# Mutating a minibinder against N-alpha-acetyltransferase 40

The target was N-alpha-acetyltransferase 40 from Phlebobranchia.

Target sequence: MIVLKGELWRKSAKAKDKKQKRKEESERTDRCWKLVDEADRVEDVLKDFVSFKKFTRNGLNLDLECFTSANLDPDILNWAFLLTKENMQNQYESNWGWNDKEKLKELKEDRIKFLVAFDENKKPVAFTSFRFDLDFGEPVVYCYEIQLINSVQRKGLGKFLIQILHLFAIRYQMHKVVATVLHTNTASRNFFIEKLKYTTDDTSPLDECYEIISKSVTQRN

Starting binder: MSISEIAKKVEELIEELFEQFSEDEQDYAFLKGLMKLFKEGLGNKDALKMILEILEDMKDEDSDDDD

Predicted structure:
Amino acid sequence: MIVLKGELWRKSAKAKDKKQKRKEESERTDRCWKLVDEADRVEDVLKDFVSFKKFTRNGLNLDLECFTSANLDPDILNWAFLLTKENMQNQYESNWGWNDKEKLKELKEDRIKFLVAFDENKKPVAFTSFRFDLDFGEPVVYCYEIQLINSVQRKGLGKFLIQILHLFAIRYQMHKVVATVLHTNTASRNFFIEKLKYTTDDTSPLDECYEIISKSVTQRN
Amino acid sequence: MSISEIAKKVEELIEELFEQFSEDEQDYAFLKGLMKLFKEGLGNKDALKMILEILEDMKDEDSDDDD
């Protein structure tokens, strides 16, 4: 009786603790997915950020718009692809290879959003593509691309675009903004790591040609 | 820096920048948006640091990214 009672109590306590831990983890995961899904369903994430729709510094006068993959003009999508190819193809070929179809497929993924800057003639001059996602159990803004034409580079626009992604992360309660950079892309690494103070993400692999970097925007615990 | 120290710098810089912009300027509207986010982020050190970085960039017009 006493030994049976004590042993039964310990087994019941262990089972209850394990069940409670699984329930708490499942509830946390559900809350994180709800945040991601709510952010993803926002048709125009800039609508609540009207003040951020203009960039008027260093001789630039740009209008910013945000699109989903579903409502992005195909001509702008093709422009974004060609700009990415122009800027990145040589880097990719030295590392993980360049493939037109694979890059286009990535840009056309249904949850990808595009923040695009337009000049006074309504021509696109820069973009960042991103997604709200659950990455290794963390709600994140994942930045897939940031690309600028030469004439608008080095004028603070790139930093402004990424700062808007940081504001999205704060607004929609994502934990961090995440990007993947090739080790050989010194310009991109200097931009994110030195200028924007990104650090190696916990999920970054050790033996790859790339590094996963991130910047925290909310508490992870 | 502590959360309270960052929050104090954010408040001081917001107040300073509001004195620099008229109500019909884009930067005034941008600053109001940041103030709203600041109030939502008061218990989060990383969010406050990020807001402070943006505010410092607004104050320092000569600080351009070369990337």

Every structure and binding outcome described here was computed, and none was measured.

## Round 1: L37→F, D46→Y, E53→T, D64→E

Together, L37→F, D46→Y, E53→T and D64→E were expected to reduce affinity. Neither the starting binder nor this variant could be placed reliably on the target, so no contacts explained the drop. The starting design remained the incumbent, our best so far.

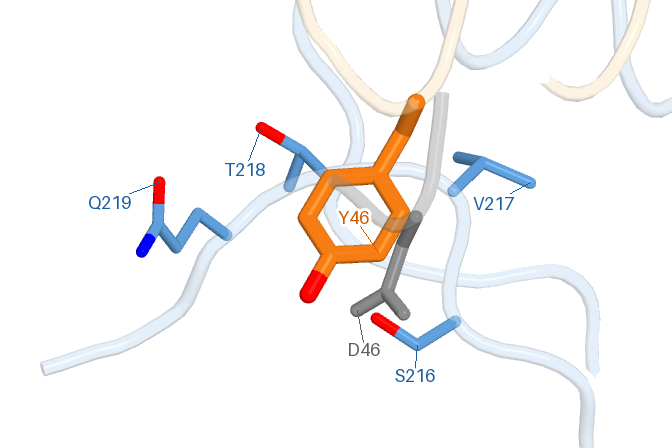
D46→Y near target S216, V217, T218 and Q219, with the old side chain gray, the new one orange and target residues blue. These views use one predicted model apiece and draw its polar contacts as dashes; the text follows the consensus of the predictions, so the two can differ.

## Round 2: F30→L, L34→M, D57→L, D65→N

The combination of F30→L, L34→M, D57→L and D65→N was also expected to reduce affinity. Again there was no trustworthy binding mode to interpret, and the incumbent stayed.

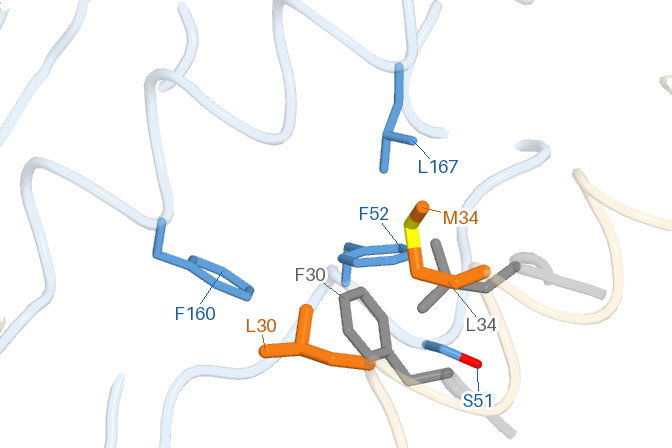
F30→L and L34→M near target S51, F52, F160 and L167.

## Round 3: F30→Q

A single mutation in helix 2, F30→Q, was expected to enhance affinity greatly. The binder now settled into a defined position, with Q30 hydrogen-bonding to the backbone of target S51 and K54 and resting against S51 and F52. Glutamine's amide can donate hydrogen bonds, which neither phenylalanine nor leucine can do with its side chain, and that probably anchored the helix. This became the incumbent.

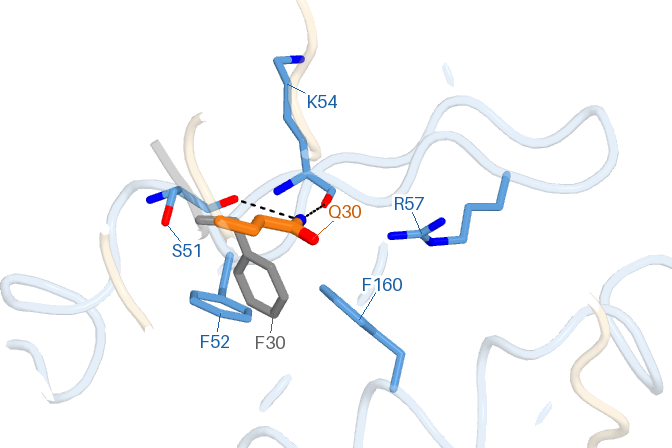
F30→Q with target S51, F52, K54, R57 and F160.

## Round 4: I54→T

With I54→T, in helix 3, affinity was expected to fall. The isoleucine had lain against target Q163 and L167, whereas threonine made no lasting contact. A smaller, more polar side chain apparently covered this patch poorly. Although binder Q30 gained a hydrogen bond to target R57, the mutation was dropped.

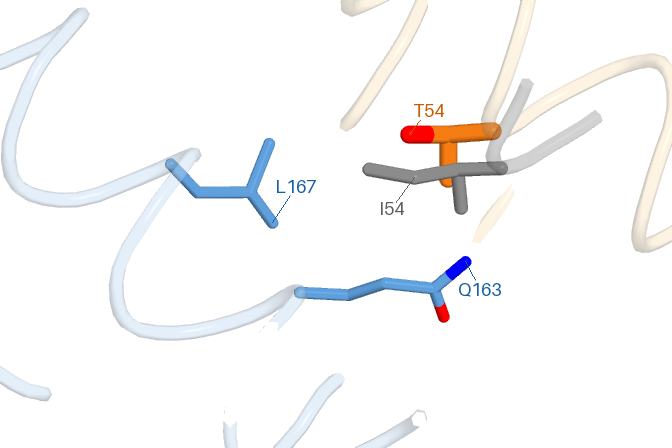
I54→T beside target Q163 and L167.

## Round 5: M50→I, E61→A

The pair M50→I and E61→A, both in helix 3, was expected to enhance affinity. Isoleucine kept methionine's contacts with target H166, I170 and K215, though not V217 in this model, and position 61 had no persistent contact either way. A less flexible side chain at 50 or alanine's preference for helices may have helped, but the contacts did not say. Both were carried forward.

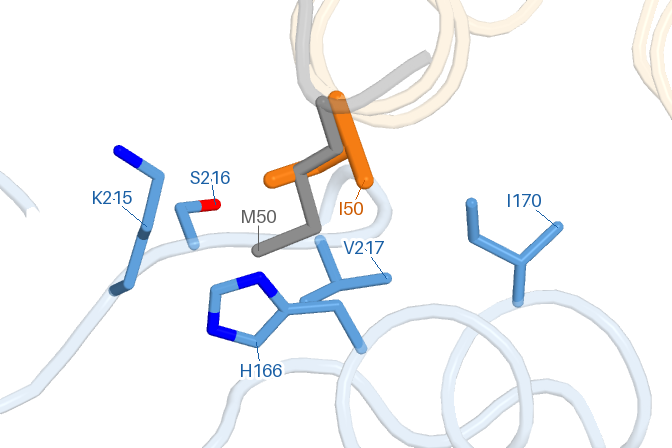
M50→I among target H166, I170, K215, S216 and V217.

## Round 6: L34→F, D57→E, D64→E, D67→W

A large reduction in affinity was expected from L34→F, D57→E, D64→E and D67→W. The binder shifted on the target. Its F34 touched target S51 as well as F52, while its Q30 lost F52, and its Q26 and A29 lost hydrogen bonds to S51. Binder E57 kept the salt bridge to target K159 and added one to R57, but gave up the hydrogen bond to Q163.

In the tail, W67 merely grazed target R154, where aspartate had contacted L148 and the G158 backbone; position 64 stayed uninvolved. The bulkier residues may have displaced the binder, and the incumbent stood.

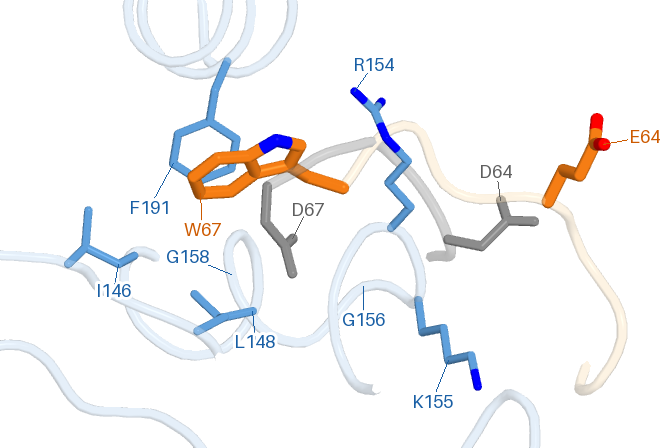
D67→W and D64→E near target L148, R154, K155 and G158.

## Round 7: A29→I, L34→A, L37→I, D46→E

For A29→I, L34→A, L37→I and D46→E, the expectation was sharply reduced affinity. In helix 2, I29 touched target S51 without the earlier backbone hydrogen bond, A34 scarcely reached F52, and I37 traded I170 for F49 and L167. In helix 3, E46 lost aspartate's hydrogen bond to target S216. Binder Q30 also let go of target S51, and binder A47 lost its backbone hydrogen bond with target V217. Loosening at both sites plausibly explained the result, and nothing was kept.

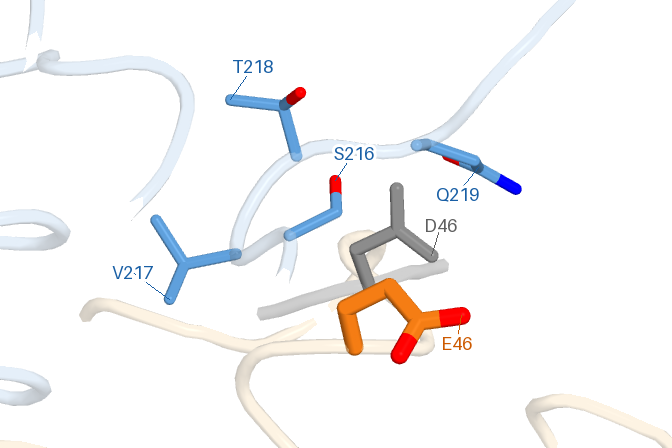
D46→E alongside target S216, V217, T218 and Q219.

## Round 8: A29→G, G41→N, D46→P

Introducing A29→G, G41→N and D46→P was expected to enhance affinity substantially. Proline gave up the hydrogen bond to target S216 but lay along the whole stretch from S216 to Q219, and binder N44 gained a hydrogen bond to the V217 backbone. G29 only brushed target S51, as loop residue N41 did I170, while binder Q26 moved its hydrogen bond from the backbone of target S51 to that of K54.

Proline suits the start of a helix and may have steadied helix 3 here, though its contribution was not isolated. All three entered the incumbent.

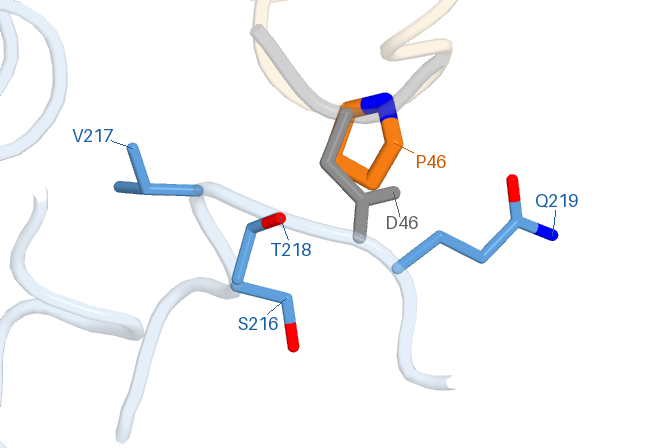
D46→P against target S216, V217, T218 and Q219.

## Round 9: I6→V, L48→T

Affinity was expected to drop steeply with I6→V in helix 1 and L48→T in helix 3. Neither original residue had consistently touched the target, yet the variant had no reliable placement. Shrinking these hydrophobic side chains may have weakened the binder's own core. The incumbent was retained.

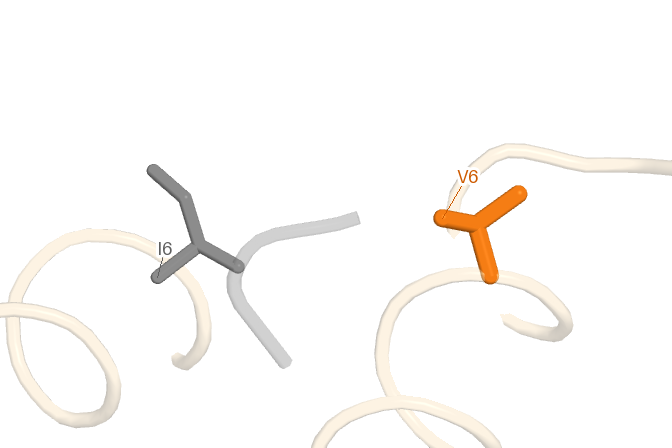
I6→V, with the variant laid onto the earlier design's pose and no target residue close enough to draw.

## Round 10: I54→T

Tried on the current incumbent, I54→T was again expected to reduce affinity. Threonine hardly met target Q163 and lost L167, although binder L37 picked up that contact. Seeing this mutation alone in two backgrounds strengthened the inference that the patch needed isoleucine's nonpolar bulk. Isoleucine stayed.

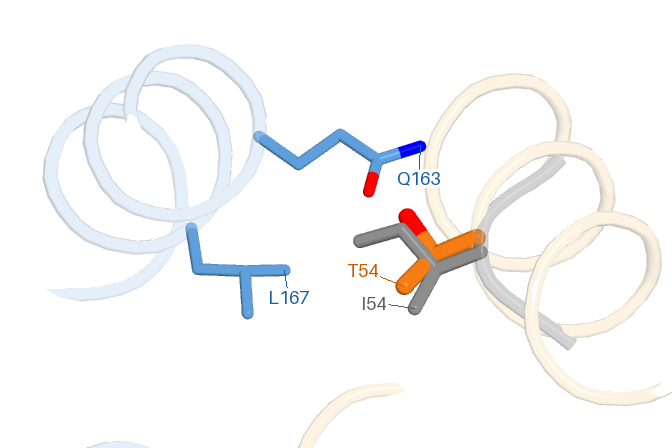
I54→T next to target Q163 and L167.

## Round 11: Q26→E, I54→V, M58→I

The mutations Q26→E, I54→V and M58→I were expected to reduce affinity markedly. In helix 2, E26 exchanged a hydrogen bond to the target K54 backbone for bonds to T56. Binder V54 touched target F52 and Q163 but no longer L167, and position 58 remained on the fringe of target R57. The missing L167 contact echoed the threonine results and may have contributed. The set was discarded.

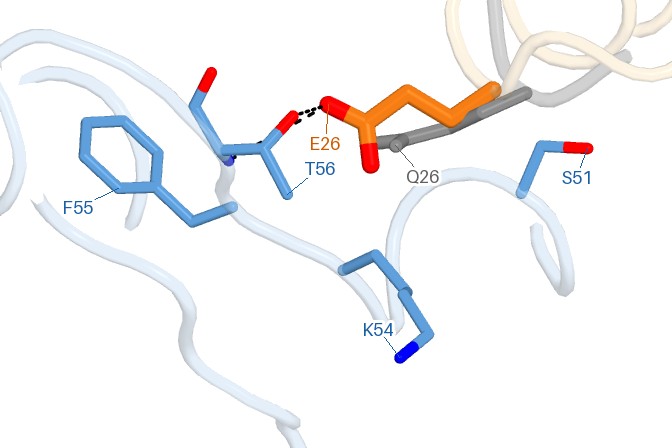
Q26→E near target S51, K54, F55 and T56.

## Round 12: S4→E, F21→A, Q26→E

Reduced affinity was likewise expected for S4→E, F21→A and Q26→E. Binder positions 4 and 21 had no regular target contact before or after. E26 again bonded to target T56 instead of the K54 backbone, whose carbonyl cannot take a hydrogen bond from a charged glutamate. That may have mattered, as may losing F21 from the binder's fold. The incumbent held.

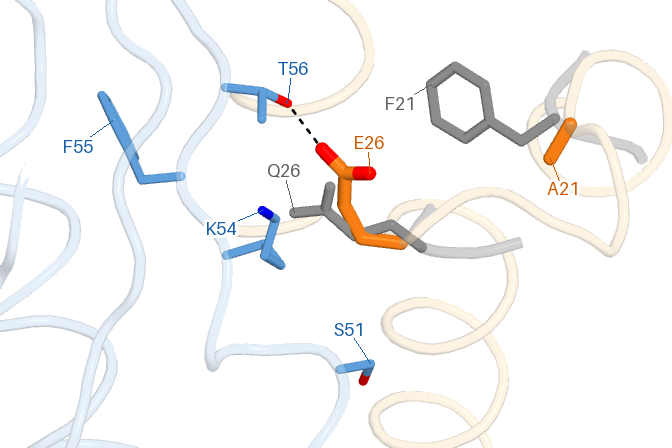
Q26→E and F21→A, with target S51, K54, F55 and T56.

## Round 13: Q30→N, E53→I

Combining Q30→N with E53→I was expected to reduce affinity severely. The incumbent's Q30 had hydrogen-bonded to the target S51 backbone, and its E53, in helix 3, had formed a salt bridge with target K215. The variant could not be positioned with confidence. Asparagine may have been too short, and isoleucine had no charge to offer, so either could have been responsible. Neither was adopted.

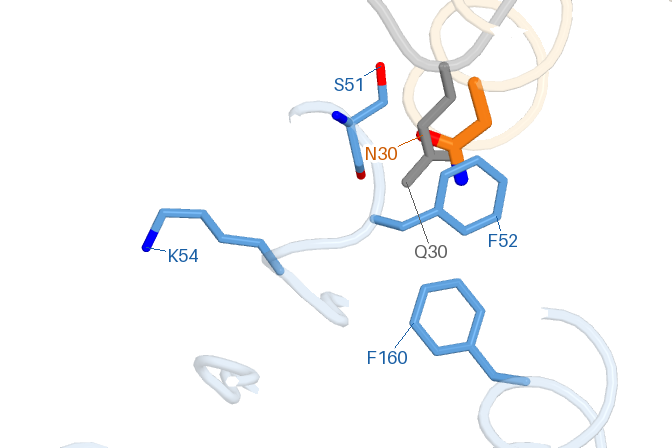
Q30→N near target S51, F52, K54 and F160.

## Round 14: I50→V, D57→S, M58→V

Three helix 3 mutations, I50→V, D57→S and M58→V, were expected to reduce affinity. V50 kept target H166 and I170 but touched K215 in place of V217. S57 hydrogen-bonded to target K159 and Q163, without aspartate's salt bridge, and V58 stayed marginal. Binder L34 also lost target L167. Less packing and a missing charge pair were plausible causes, and we kept the incumbent.

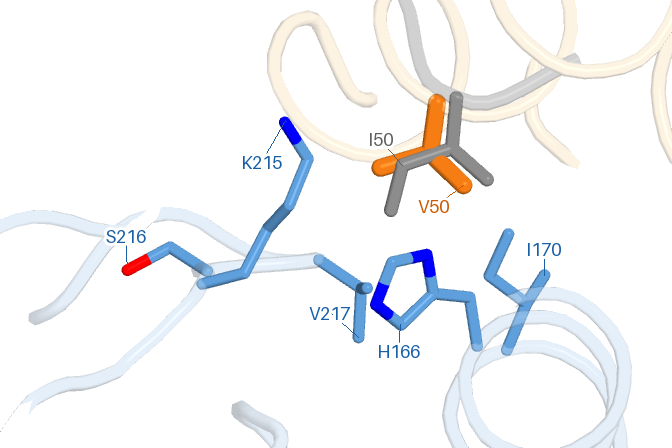
I50→V among target H166, I170, K215, S216 and V217.

## Round 15: G29→L, Q30→W, I50→Y, I54→L

With G29→L, Q30→W, I50→Y and I54→L, a much lower affinity was expected. Yet L29 gained a backbone hydrogen bond to target S51, while W30 kept its bond to the S51 backbone and reached F55, R57 and F160. Y50 added target K215, and binder D27 formed a salt bridge with target R57.

On the other side, binder L54 lost target L167, and binder N44 switched from the target V217 backbone to T218. The contacts did not clearly explain so large a fall, though crowding was possible. The variant was set aside.

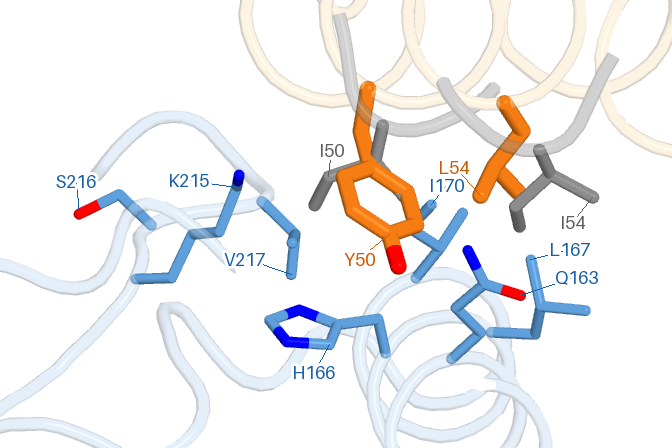
I50→Y and I54→L with target Q163, H166, L167, I170, K215 and V217.

## Round 16: L31→V, G43→S, D62→A, D64→A

Taken together, L31→V, G43→S, D62→A and D64→A were expected to enhance affinity. None of these positions had a sustained target contact before or after, so any benefit was presumably indirect. Replacing aspartates with alanines might have stabilized the acidic end of helix 3. All four joined the incumbent.

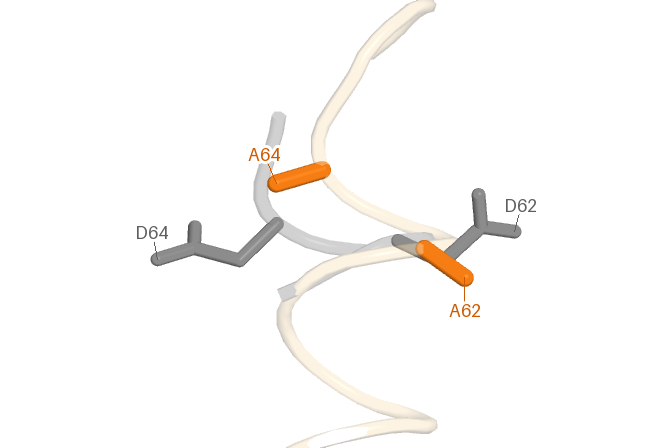
D64→A and D62→A, with no target residue near enough to draw.

## Round 17: N44→V, P46→Y

The pair N44→V and P46→Y was expected to reduce affinity considerably. Loop residue N44 had hydrogen-bonded to the target V217 backbone, and P46 had rested on V217, T218 and Q219. The variant lacked a dependable binding mode. Valine's side chain cannot hydrogen-bond, and tyrosine lacks proline's compact rigidity, so both were suspects. The incumbent was unchanged.

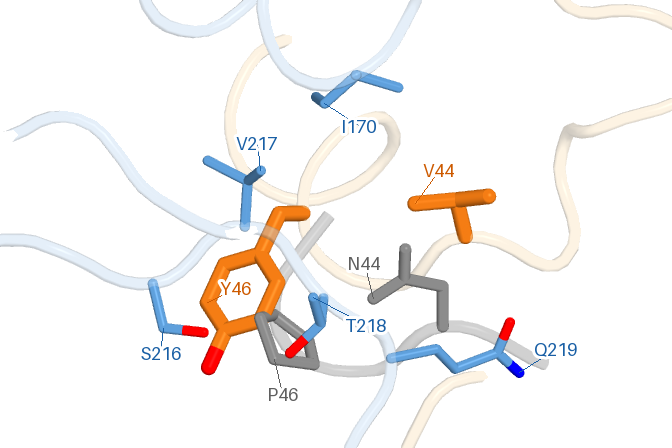
P46→Y and N44→V near target I170, S216, V217, T218 and Q219.

## Round 18: L34→K, L37→M, I50→L, E53→L

A major reduction in affinity was expected from L34→K, L37→M, I50→L and E53→L. In the incumbent, L34 had covered target F52 and L167, L37 had met I170 and R171, I50 had nestled among H166, I170, K215 and V217, and E53 had paired with K215. No credible placement survived. Putting a charge on a hydrophobic patch while removing a salt bridge probably contributed, and none of the mutations was kept.

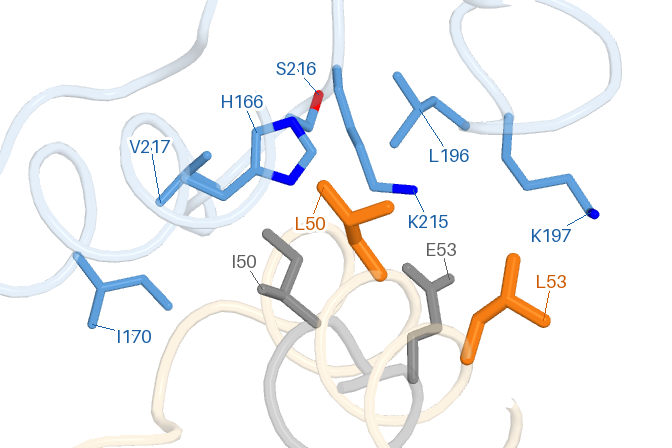
I50→L and E53→L near target H166, I170, K215 and V217, with the variant laid onto the earlier design's pose.

## What the predictions favored

The best design came from round 16 and carried A29→G, F30→Q, L31→V, G41→N, G43→S, D46→P, M50→I, E61→A, D62→A and D64→A. It had a confidently modelled interface and was expected to bind far more strongly than the starting binder.

Final binder: MSISEIAKKVEELIEELFEQFSEDEQDYGQVKGLMKLFKENLSNKPALKIILEILEDMKDAASADDD

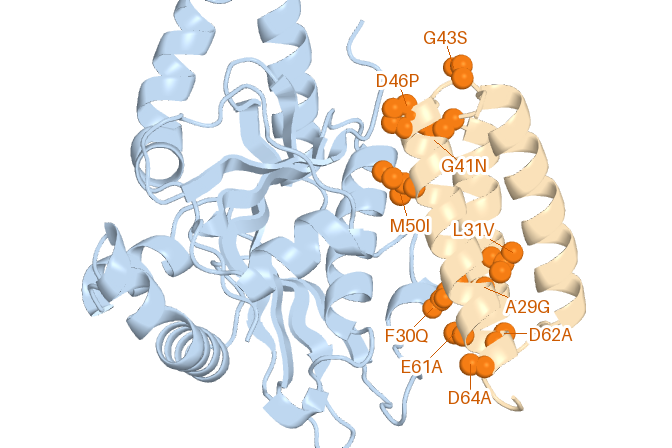
The final complex, with the target pale blue, the binder pale orange and side chains that differ from the start as orange spheres.

The predictions favored a hydrophobic center with polar anchors around it. In the center, binder L34, L37, I50 and I54 supplied medium-sized aliphatic side chains to target F52, Q163, H166, L167, I170 and R171. On one side, binder Q30 offered a long, neutral hydrogen-bond donor to the target S51 backbone, with binder Q26 against target K54. On the other, the amide of binder N44 and the backbone of A47 bonded to target V217, beside a compact P46. Acidic binder E53 and D57 paired with target K215 and K159.

The evidence from single mutations was clearest for glutamine over phenylalanine at binder position 30, and isoleucine over threonine at 54. More tentatively, because the mutations came in groups, the predictions argued against aromatics at 34, 46 and 50, glutamate at 26, removing the acids at 53 and 57, and trimming the hydrophobic residues at 6 and 48.